The binder covers a surface made of an extended N-terminal loop and the neighboring helix of the bacterial UPF0223 protein lmo1058. The loop offers exposed backbone and aromatic side chains, while the helix presents a nonpolar patch bordered by threonines and glutamates.

Target sequence: MEYSYPLNPDWTTEEMTIVVQFLEAIERAYEKGIDTLELKEKYRAFKQVVPAKGEEKRIGIDFEKASGYSAYKVMQLVKNATTSKIKMQP

The starting design, a 91-residue minibinder: SRKLLEIAKDTLRLATEVLEIAEAAGDGSKDAKELIKSAENAKAAALNAFKDAKDLEAKENLKLQVKNFIKALSKMDKFDSYREEVEKTFQ

Here is the predicted structure of the unmutated complex.
Amino acid sequence: MEYSYPLNPDWTTEEMTIVVQFLEAIERAYEKGIDTLELKEKYRAFKQVVPAKGEEKRIGIDFEKASGYSAYKVMQLVKNATTSKIKMQP
Amino acid sequence: SRKLLEIAKDTLRLATEVLEIAEAAGDGSKDAKELIKSAENAKAAALNAFKDAKDLEAKENLKLQVKNFIKALSKMDKFDSYREEVEKTFQ
């Protein structure tokens, strides 16, 4: 069954698109892997929409509850990545 | 057979790309204006599907807006490759 994304109704269409595409990138990191640079670019865009660390954490927790995927763990791996691809372990 | 969110993911990506190209071109023709509007509608429908994946109304609206987007794409040769990709969304 599909799960809902934790989207803020106050965001514009452009902001929602950016957040959705970041969360999709988190999914790809767990499922098939994602290019490291692509993930970094999507995170950078996400931080422009969600600059506050508290809100970022809440979105990540809500998304993990729905999907089982941790944005926090993905971004920790990216921080130290030396590889061209990010692939999370189950 | 294809899940709603998979359709929404492809639609969001393709509509965003088409909007970027069409808006930058500044064509101004009736067909270009219809394309921009249909892409905006398809993008909005895809985002609603992400908000509530079990919403039957959101699913039906996404399908409607994708069909309208395909129709608008078909009127402009420049976007024929995008039309093909969006059509694959329906399988």

Every structure and outcome here reflects a computed view of the interface rather than a laboratory measurement. Each trial edits the best design so far, called the incumbent, and is compared with it. Residues belong to the binder unless marked as the target's.

## Trial 1

Should the L12→A/L47→E variant be expected to bind worse than the starting design? Yes, far worse, and no reliable pose emerges. In the starting design, L12 on helix 1 rests against target T17 and V20, and L47 on helix 2 against target T13 and M16. Alanine probably leaves a gap, while glutamate brings a charge to a largely nonpolar patch. Either could explain the loss.

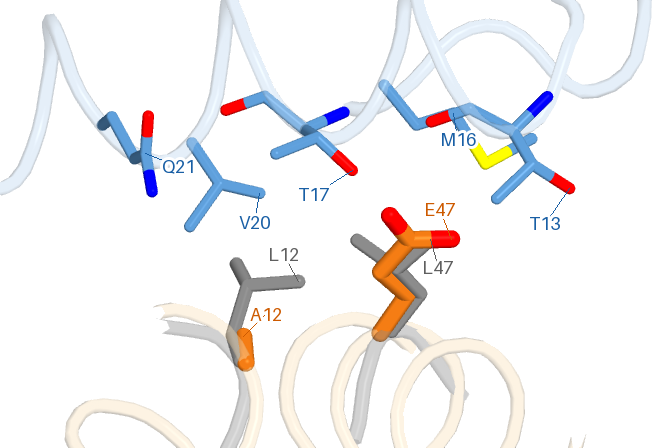
L12→A/L47→E laid onto the incumbent's pose near target T13, M16, T17 and V20, with old side chains gray, new ones orange and target residues blue. In every panel, a dashed line is a polar contact in that particular model; a bond that most other predictions lack is treated as absent in the text.

## Trial 2

If L5→M/K9→E/L12→S were made, would predicted binding suffer? Yes, severely, and the binder cannot be placed with confidence. These helix 1 positions normally meet target E2 through L5, target E24 and E27 through K9, and target T17 and V20 through L12. Reversing the charge of K9 likely turns its salt bridge with target E27 into repulsion, and serine offers little of leucine's nonpolar surface.

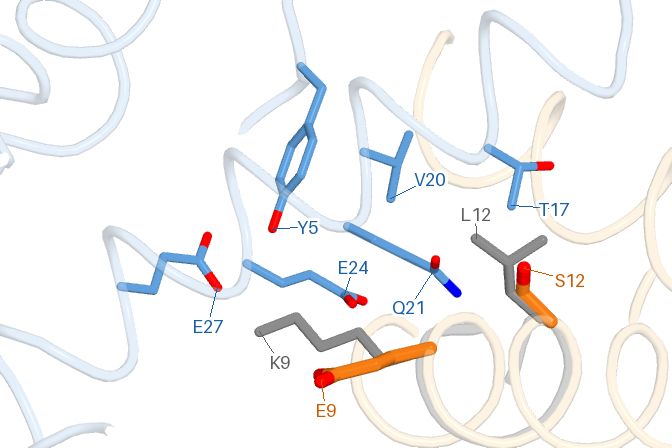
K9→E/L12→S laid onto the incumbent's pose near target T17, V20, E24 and E27.

## Trial 3

Does K3→R/L47→K/F50→V weaken or strengthen predicted binding? It weakens it greatly, leaving the pose uncertain. In the incumbent, K3 touches target E2, and F50 on helix 2 lies against target Y5 and V20. Arginine keeps the charge at position 3, so the likelier causes are a lysine beside target M16 and a valine too short to fill the ring's space.

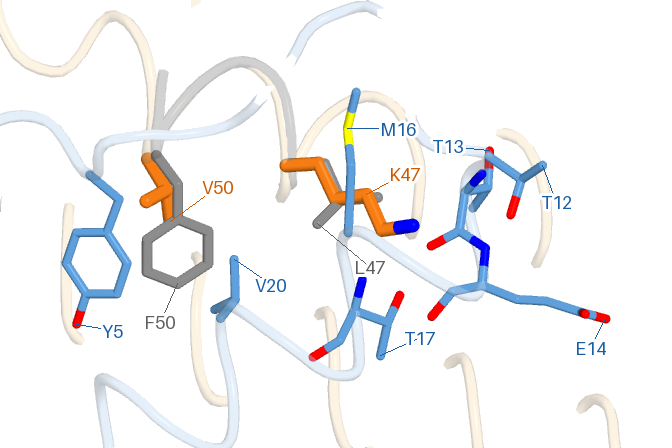
L47→K/F50→V laid onto the incumbent's pose near target Y5, T13, M16 and V20.

## Trial 4

If we make F50→M/A53→P, do we lose predicted affinity? No, we gain a great deal, and this variant becomes the incumbent. M50 keeps the backbone hydrogen bond with target Y5 and the packing against target Y5 and V20. In the loop after helix 2, P53 lies along target E2, Y3 and S4, though without alanine's backbone bond to that serine.

Elsewhere, L5 gains a backbone bond to target E2 and contact with target Y5, to which K9 now hydrogen-bonds. K43 loses touch with target T13, and K51 with target M16. Flexible methionine may let the target's loop settle closer while proline stiffens the binder's, but their contributions cannot be separated.

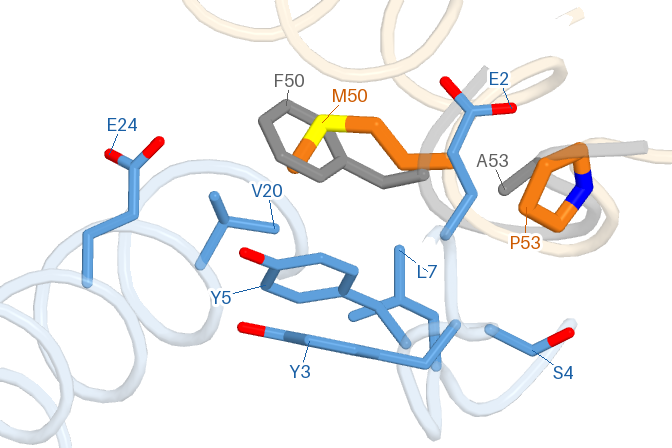
F50→M/A53→P with target E2, Y3, S4, Y5 and V20.

## Trial 5

Does L5→H/P53→L sacrifice predicted binding strength? Yes, much of it. H5 keeps leucine's contacts and adds packing and a hydrogen bond at target Y3, while L53 gains a backbone bond to target S4. However, K9 parts from target Y5, and K51 loses its bond to target S4. New bonds at the edited positions may not repay disturbed neighbors and a more flexible loop.

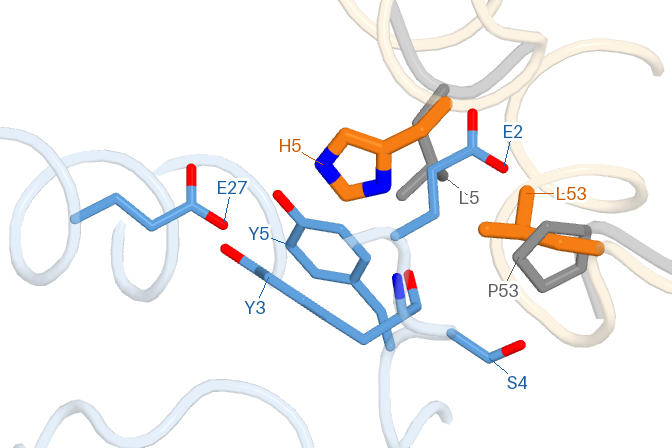
L5→H/P53→L with target E2, Y3, S4 and Y5.

## Trial 6

Should the L47→P/M50→I variant be expected to bind worse than the incumbent? Yes, by a wide margin. P47 still meets target M16 but no longer target T13, and I50 has the same partners as methionine. That modest change in contacts may hide strain in helix 2, since proline lacks the amide hydrogen a helix uses and isoleucine branches close to the backbone.

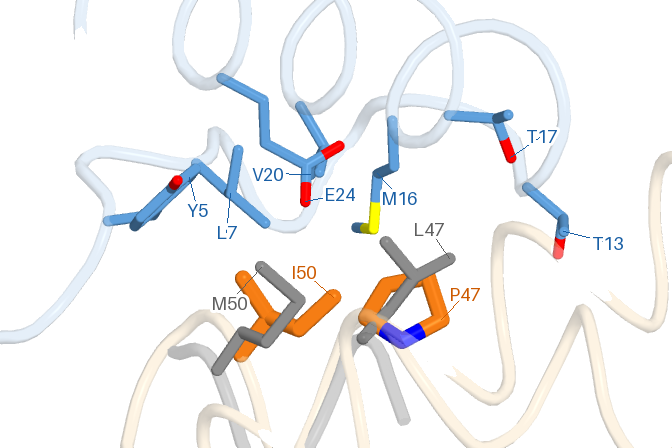
L47→P/M50→I with target Y5, T13, M16 and V20.

## Trial 7

If L4→I/K51→M/D77→P were made, would predicted binding suffer? No, it would improve, and all three edits pass into the new incumbent. On helix 2, M51 keeps lysine's backbone bond to target S4 and contact with target L7, and also reaches target M16. K43 regains target T13. I4 retains a backbone bond to target E2, and loop position 77 has no lasting target contact before or after. An uncharged side chain between two nonpolar target residues is the most plausible benefit, although K51→M is not tested alone.

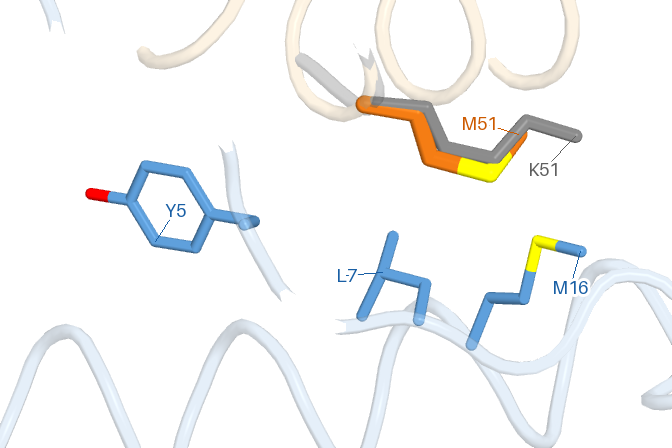
K51→M with target Y5, L7 and M16.

## Trial 8

Does K3→T/M50→L weaken or strengthen predicted binding? It weakens it. T3 only grazes target E2, where lysine packed, and L5 loses its backbone bond to that glutamate. L50 preserves methionine's contacts with target Y5 and V20. Losing a long, positive side chain may loosen the binder's N-terminal end, but leucine's different shape could also contribute.

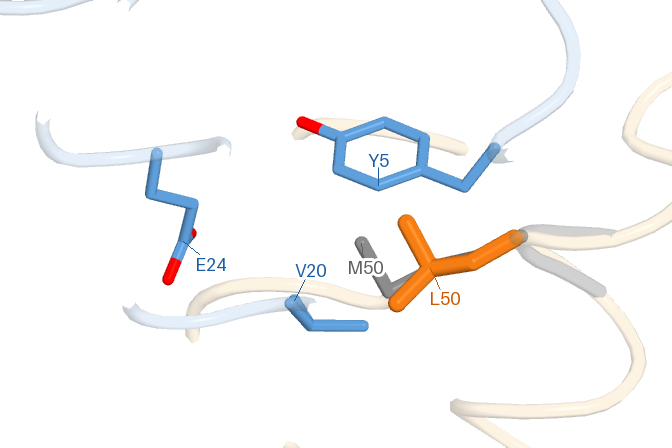
M50→L with target Y5, V20 and E24.

## Trial 9

If we make E23→K/K43→Q, do we lose predicted affinity? No, it stays about the same, and the incumbent is retained. Position 23 on helix 1 makes no stable target contact with either charge. On helix 2, Q43 still touches target T13 but gives up target T17 and the salt bridge with target E14. That bridge appears to add little, as is common for charge pairs exposed to water.

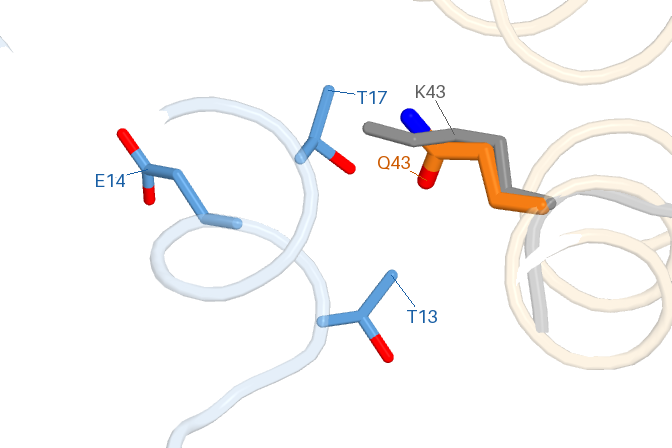
K43→Q with target T13, E14 and T17.

## Trial 10

Does E23→K/A72→G sacrifice predicted binding strength? No, strength is roughly preserved, and the incumbent stays. Neither position 23 nor position 72, on helix 3, engages the target consistently before or after. Glycine can destabilize a helix, but no such cost is evident in this comparison.

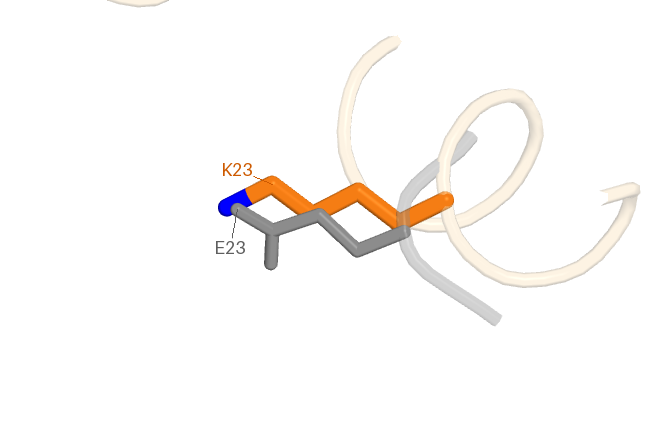
E23→K, with no target residue near enough to be drawn.

## Trial 11

Should the E23→K/K43→Q/A72→G variant be expected to bind worse than the incumbent? No, about the same, so the edits are not carried forward. Q43 again keeps target T13 while losing target E14 and T17, and the other two positions remain off the interface. Edits tolerated in pairs are here tolerated together.

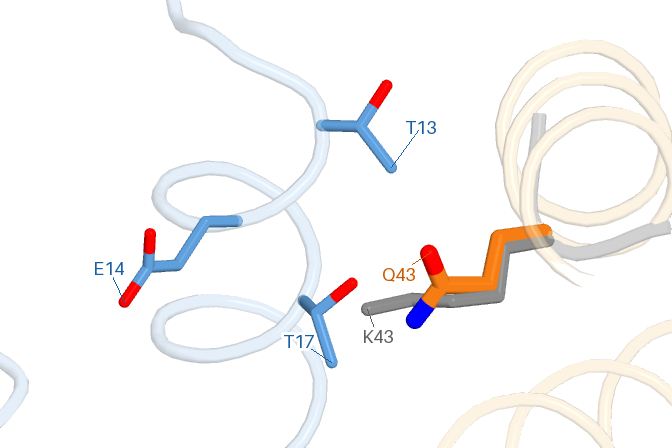
K43→Q beside target T13, E14 and T17.

## Trial 12

If L47→M/P53→S were made, would predicted binding suffer? Yes, heavily. M47 meets target T13 and M16 as leucine does, while S53 exchanges packing against target S4 for hydrogen bonds to it. K9 loses its bond to target Y5, and K43 its contact with target T17. Proline's rigidity may be worth more than serine's bonds, or methionine may fit the helical patch less snugly.

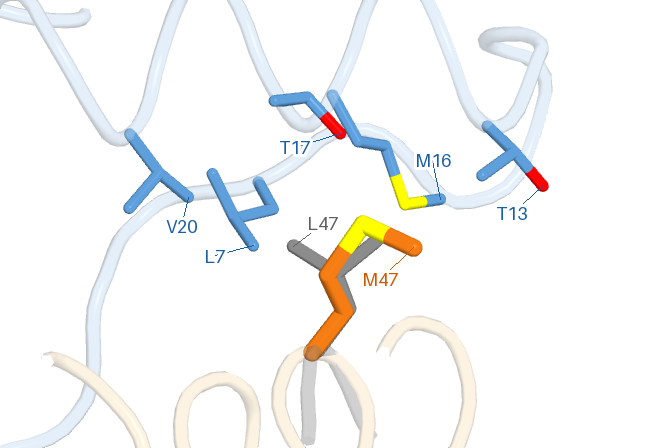
L47→M with target L7, T13, M16, T17 and V20.

## Trial 13

Does K43→T/M51→W weaken or strengthen predicted binding? It weakens it sharply. T43 loses the salt bridge with target E14 and scarcely reaches target T13 and T17. W51 keeps target S4 and L7 but meets target P9 in place of M16. L47 picks up target V20, while L5 loses its bond to target E2. Since glutamine is tolerated at 43, the bulky tryptophan is the stronger suspect, though threonine may share the blame.

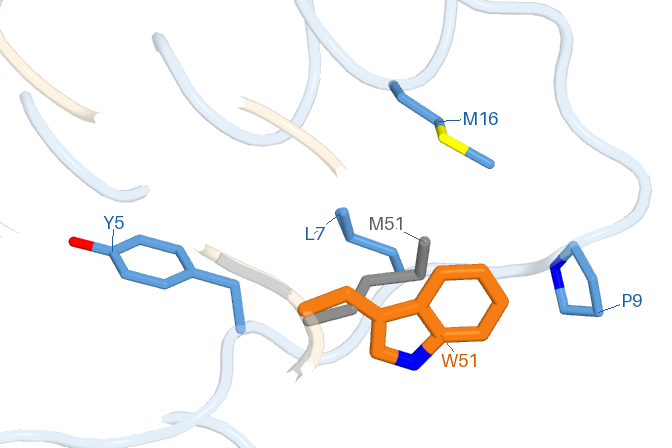
M51→W with target Y5, L7, P9 and M16.

## Trial 14

If we make K43→R/M50→E, do we lose predicted affinity? Yes, it falls steeply, and no dependable pose is found. Arginine retains the positive charge that faces target E14. Glutamate seems more disruptive, because it puts a negative charge where methionine nestles against target Y5 and V20, close to the acidic target E24.

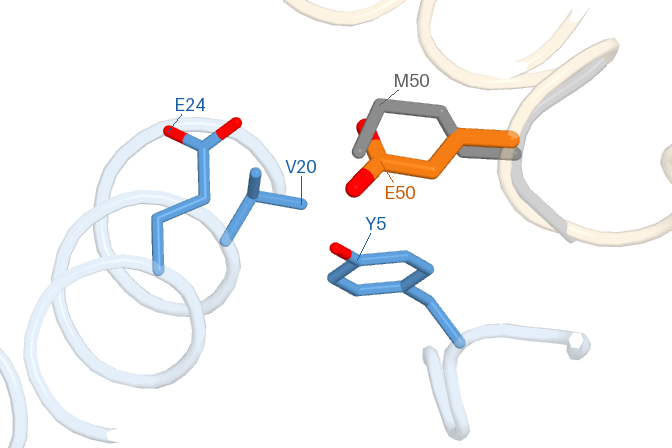
M50→E laid onto the incumbent's pose near target Y5, V20 and E24.

## Trial 15

Does K3→S/E23→K/M50→L sacrifice predicted binding strength? Yes, strength drops. S3 hardly reaches target E2, L5 loses its backbone bond there, and K43 leaves target T13. L50 keeps methionine's partners, and K23 stays off the interface. The pattern echoes trial 8, but both trials pair a shorter residue at 3 with leucine at 50, so the cause remains unresolved.

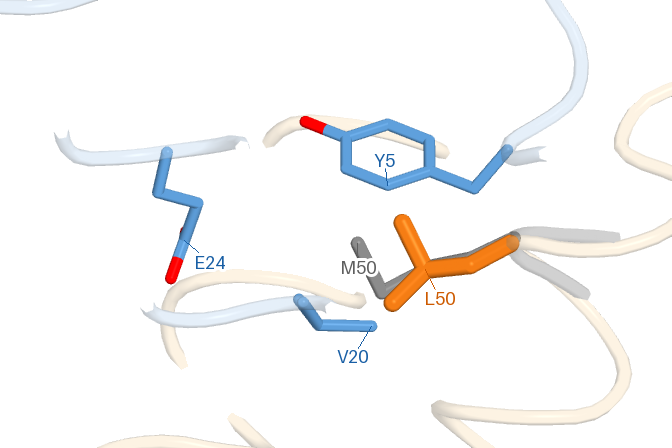
M50→L beside target Y5, V20 and E24.

## Trial 16

Should the K3→E/L47→I/M50→F variant be expected to bind worse than the incumbent? Yes, much worse. E3 only brushes target E2, plausibly because like charges repel, and I47 keeps target M16 but loses target T13. F50 has methionine's partners, yet the bonds from L5 to target E2 and from K9 to target Y5 disappear, as does the contact of M51 with target M16. Both bonds are also absent from the starting design, which suggests that the ring hinders a close fit.

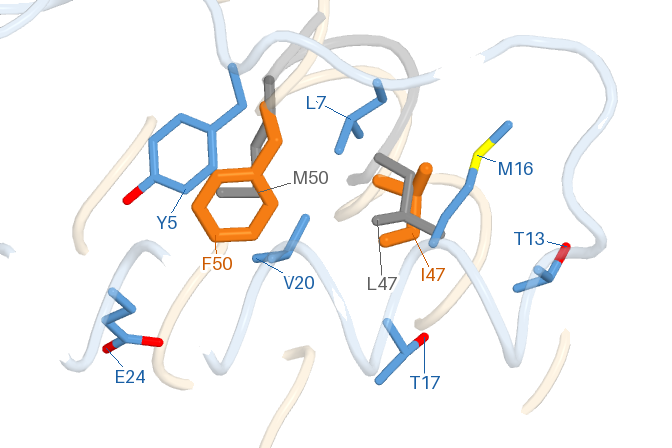
L47→I/M50→F with target Y5, T13, M16 and V20.

## Trial 17

If K43→A/L47→I were made, would predicted binding suffer? Yes, greatly. A43 loses target E14 and T17 and keeps only a glancing contact with target T13, while I47 still meets target T13 and M16. Given the tolerance for Q43, the contacts do not fully explain so large a drop. Shortening one side chain while reshaping its neighbor may leave this patch poorly covered.

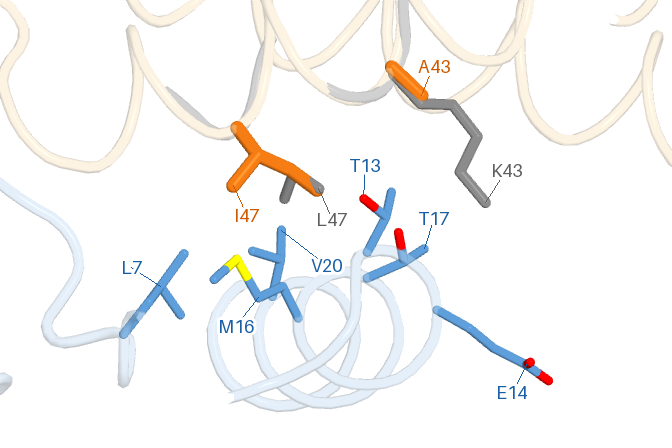
K43→A/L47→I with target T13, E14, M16 and T17.

## Trial 18

Does L5→F/M50→Y/D52→E weaken or strengthen predicted binding? It weakens it severely. Y50 keeps methionine's contacts and adds packing and a hydrogen bond with target E24, but K9 loses that residue and its bond to target Y5. F5 retains only target Y5, K3 leaves target E2, and E52 loses aspartate's faint contact with target S4. Two added rings may crowd the space around the target's tyrosine.

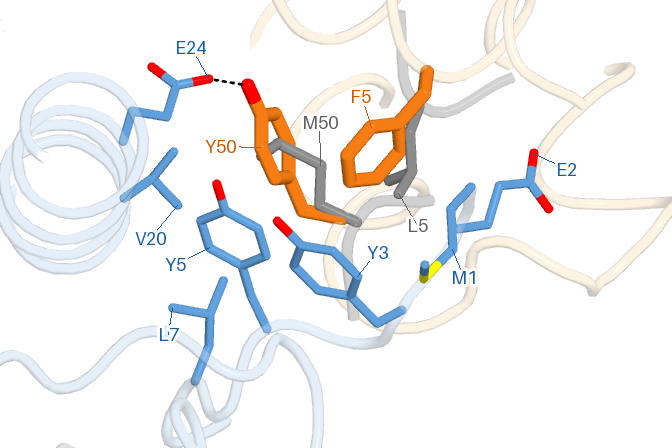
L5→F/M50→Y with target E2, Y5, V20 and E24.

## Trial 19

If we make L47→K/M51→S, do we lose predicted affinity? Yes, a great deal, and the binder has no trustworthy placement. In the incumbent, L47 and M51 together cover target L7, T13 and M16. A charged residue and a small polar one probably dismantle that nonpolar cover, in keeping with the other trials that put a charge at 47.

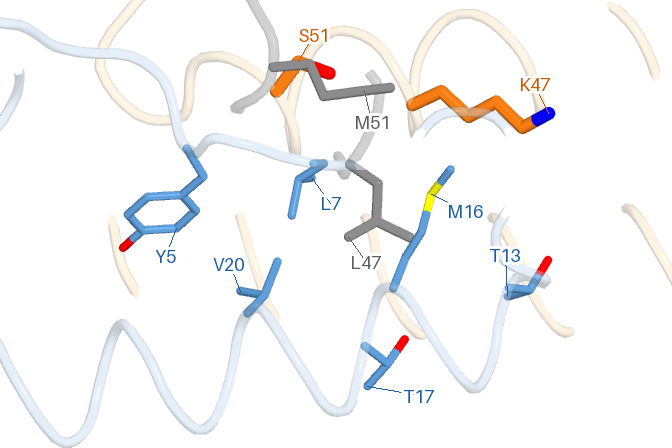
L47→K/M51→S laid onto the incumbent's pose near target L7, T13 and M16.

## The final design

The best design in the series is the trial 7 variant, which carries L4→I/F50→M/K51→M/A53→P/D77→P. It is predicted to bind far better than the start, with a confidently modelled interface.

Final sequence: SRKILEIAKDTLRLATEVLEIAEAAGDGSKDAKELIKSAENAKAAALNAMMDPKDLEAKENLKLQVKNFIKALSKMPKFDSYREEVEKTFQ

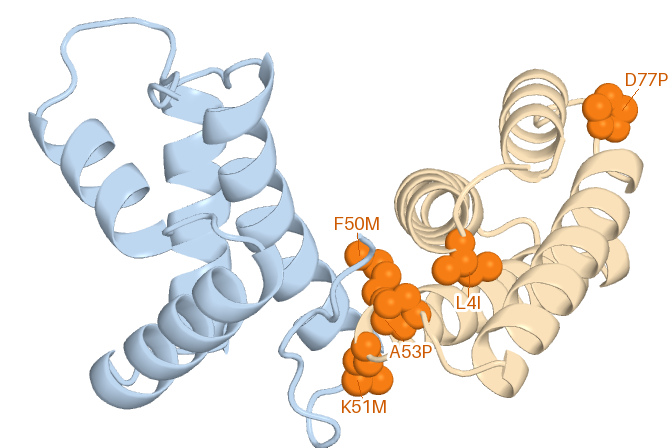
The whole final complex, with the target pale blue, the binder pale orange and side chains that differ from the start as orange spheres.

## What this target wants

Along the target's loop, the predictions favor backbone hydrogen bonds supported by closely fitting side chains. I4 and L5 bond to target E2, M50 to target Y5 and M51 to target S4. The preferred combination has flexible, nonpolar methionines at 50 and 51, leucine at 5 and a rigid proline at 53.

On the target's helix, they favor leucines at 12 and 47, covering target T13, M16, T17 and V20. Lysines at 3 and 9 suit the acidic borders at target E2, E24 and E27. Position 43 accepts lysine or glutamine, both long enough to reach target T13, so its salt bridge appears optional.

The predictions disfavor variants with charges at 47 or 50, acidic residues at 3 or 9, small residues at 12, 43 or 51, aromatic rings at 5, 50 or 51, or proline at 47. Even conservative replacements of L47 or M50 appear only in lower-ranked variants. Because the edits come in groups, these preferences are inferences, but they consistently favor preserving the nonpolar fit and the bonds to target E2 and Y5 over adding a hydrogen bond elsewhere.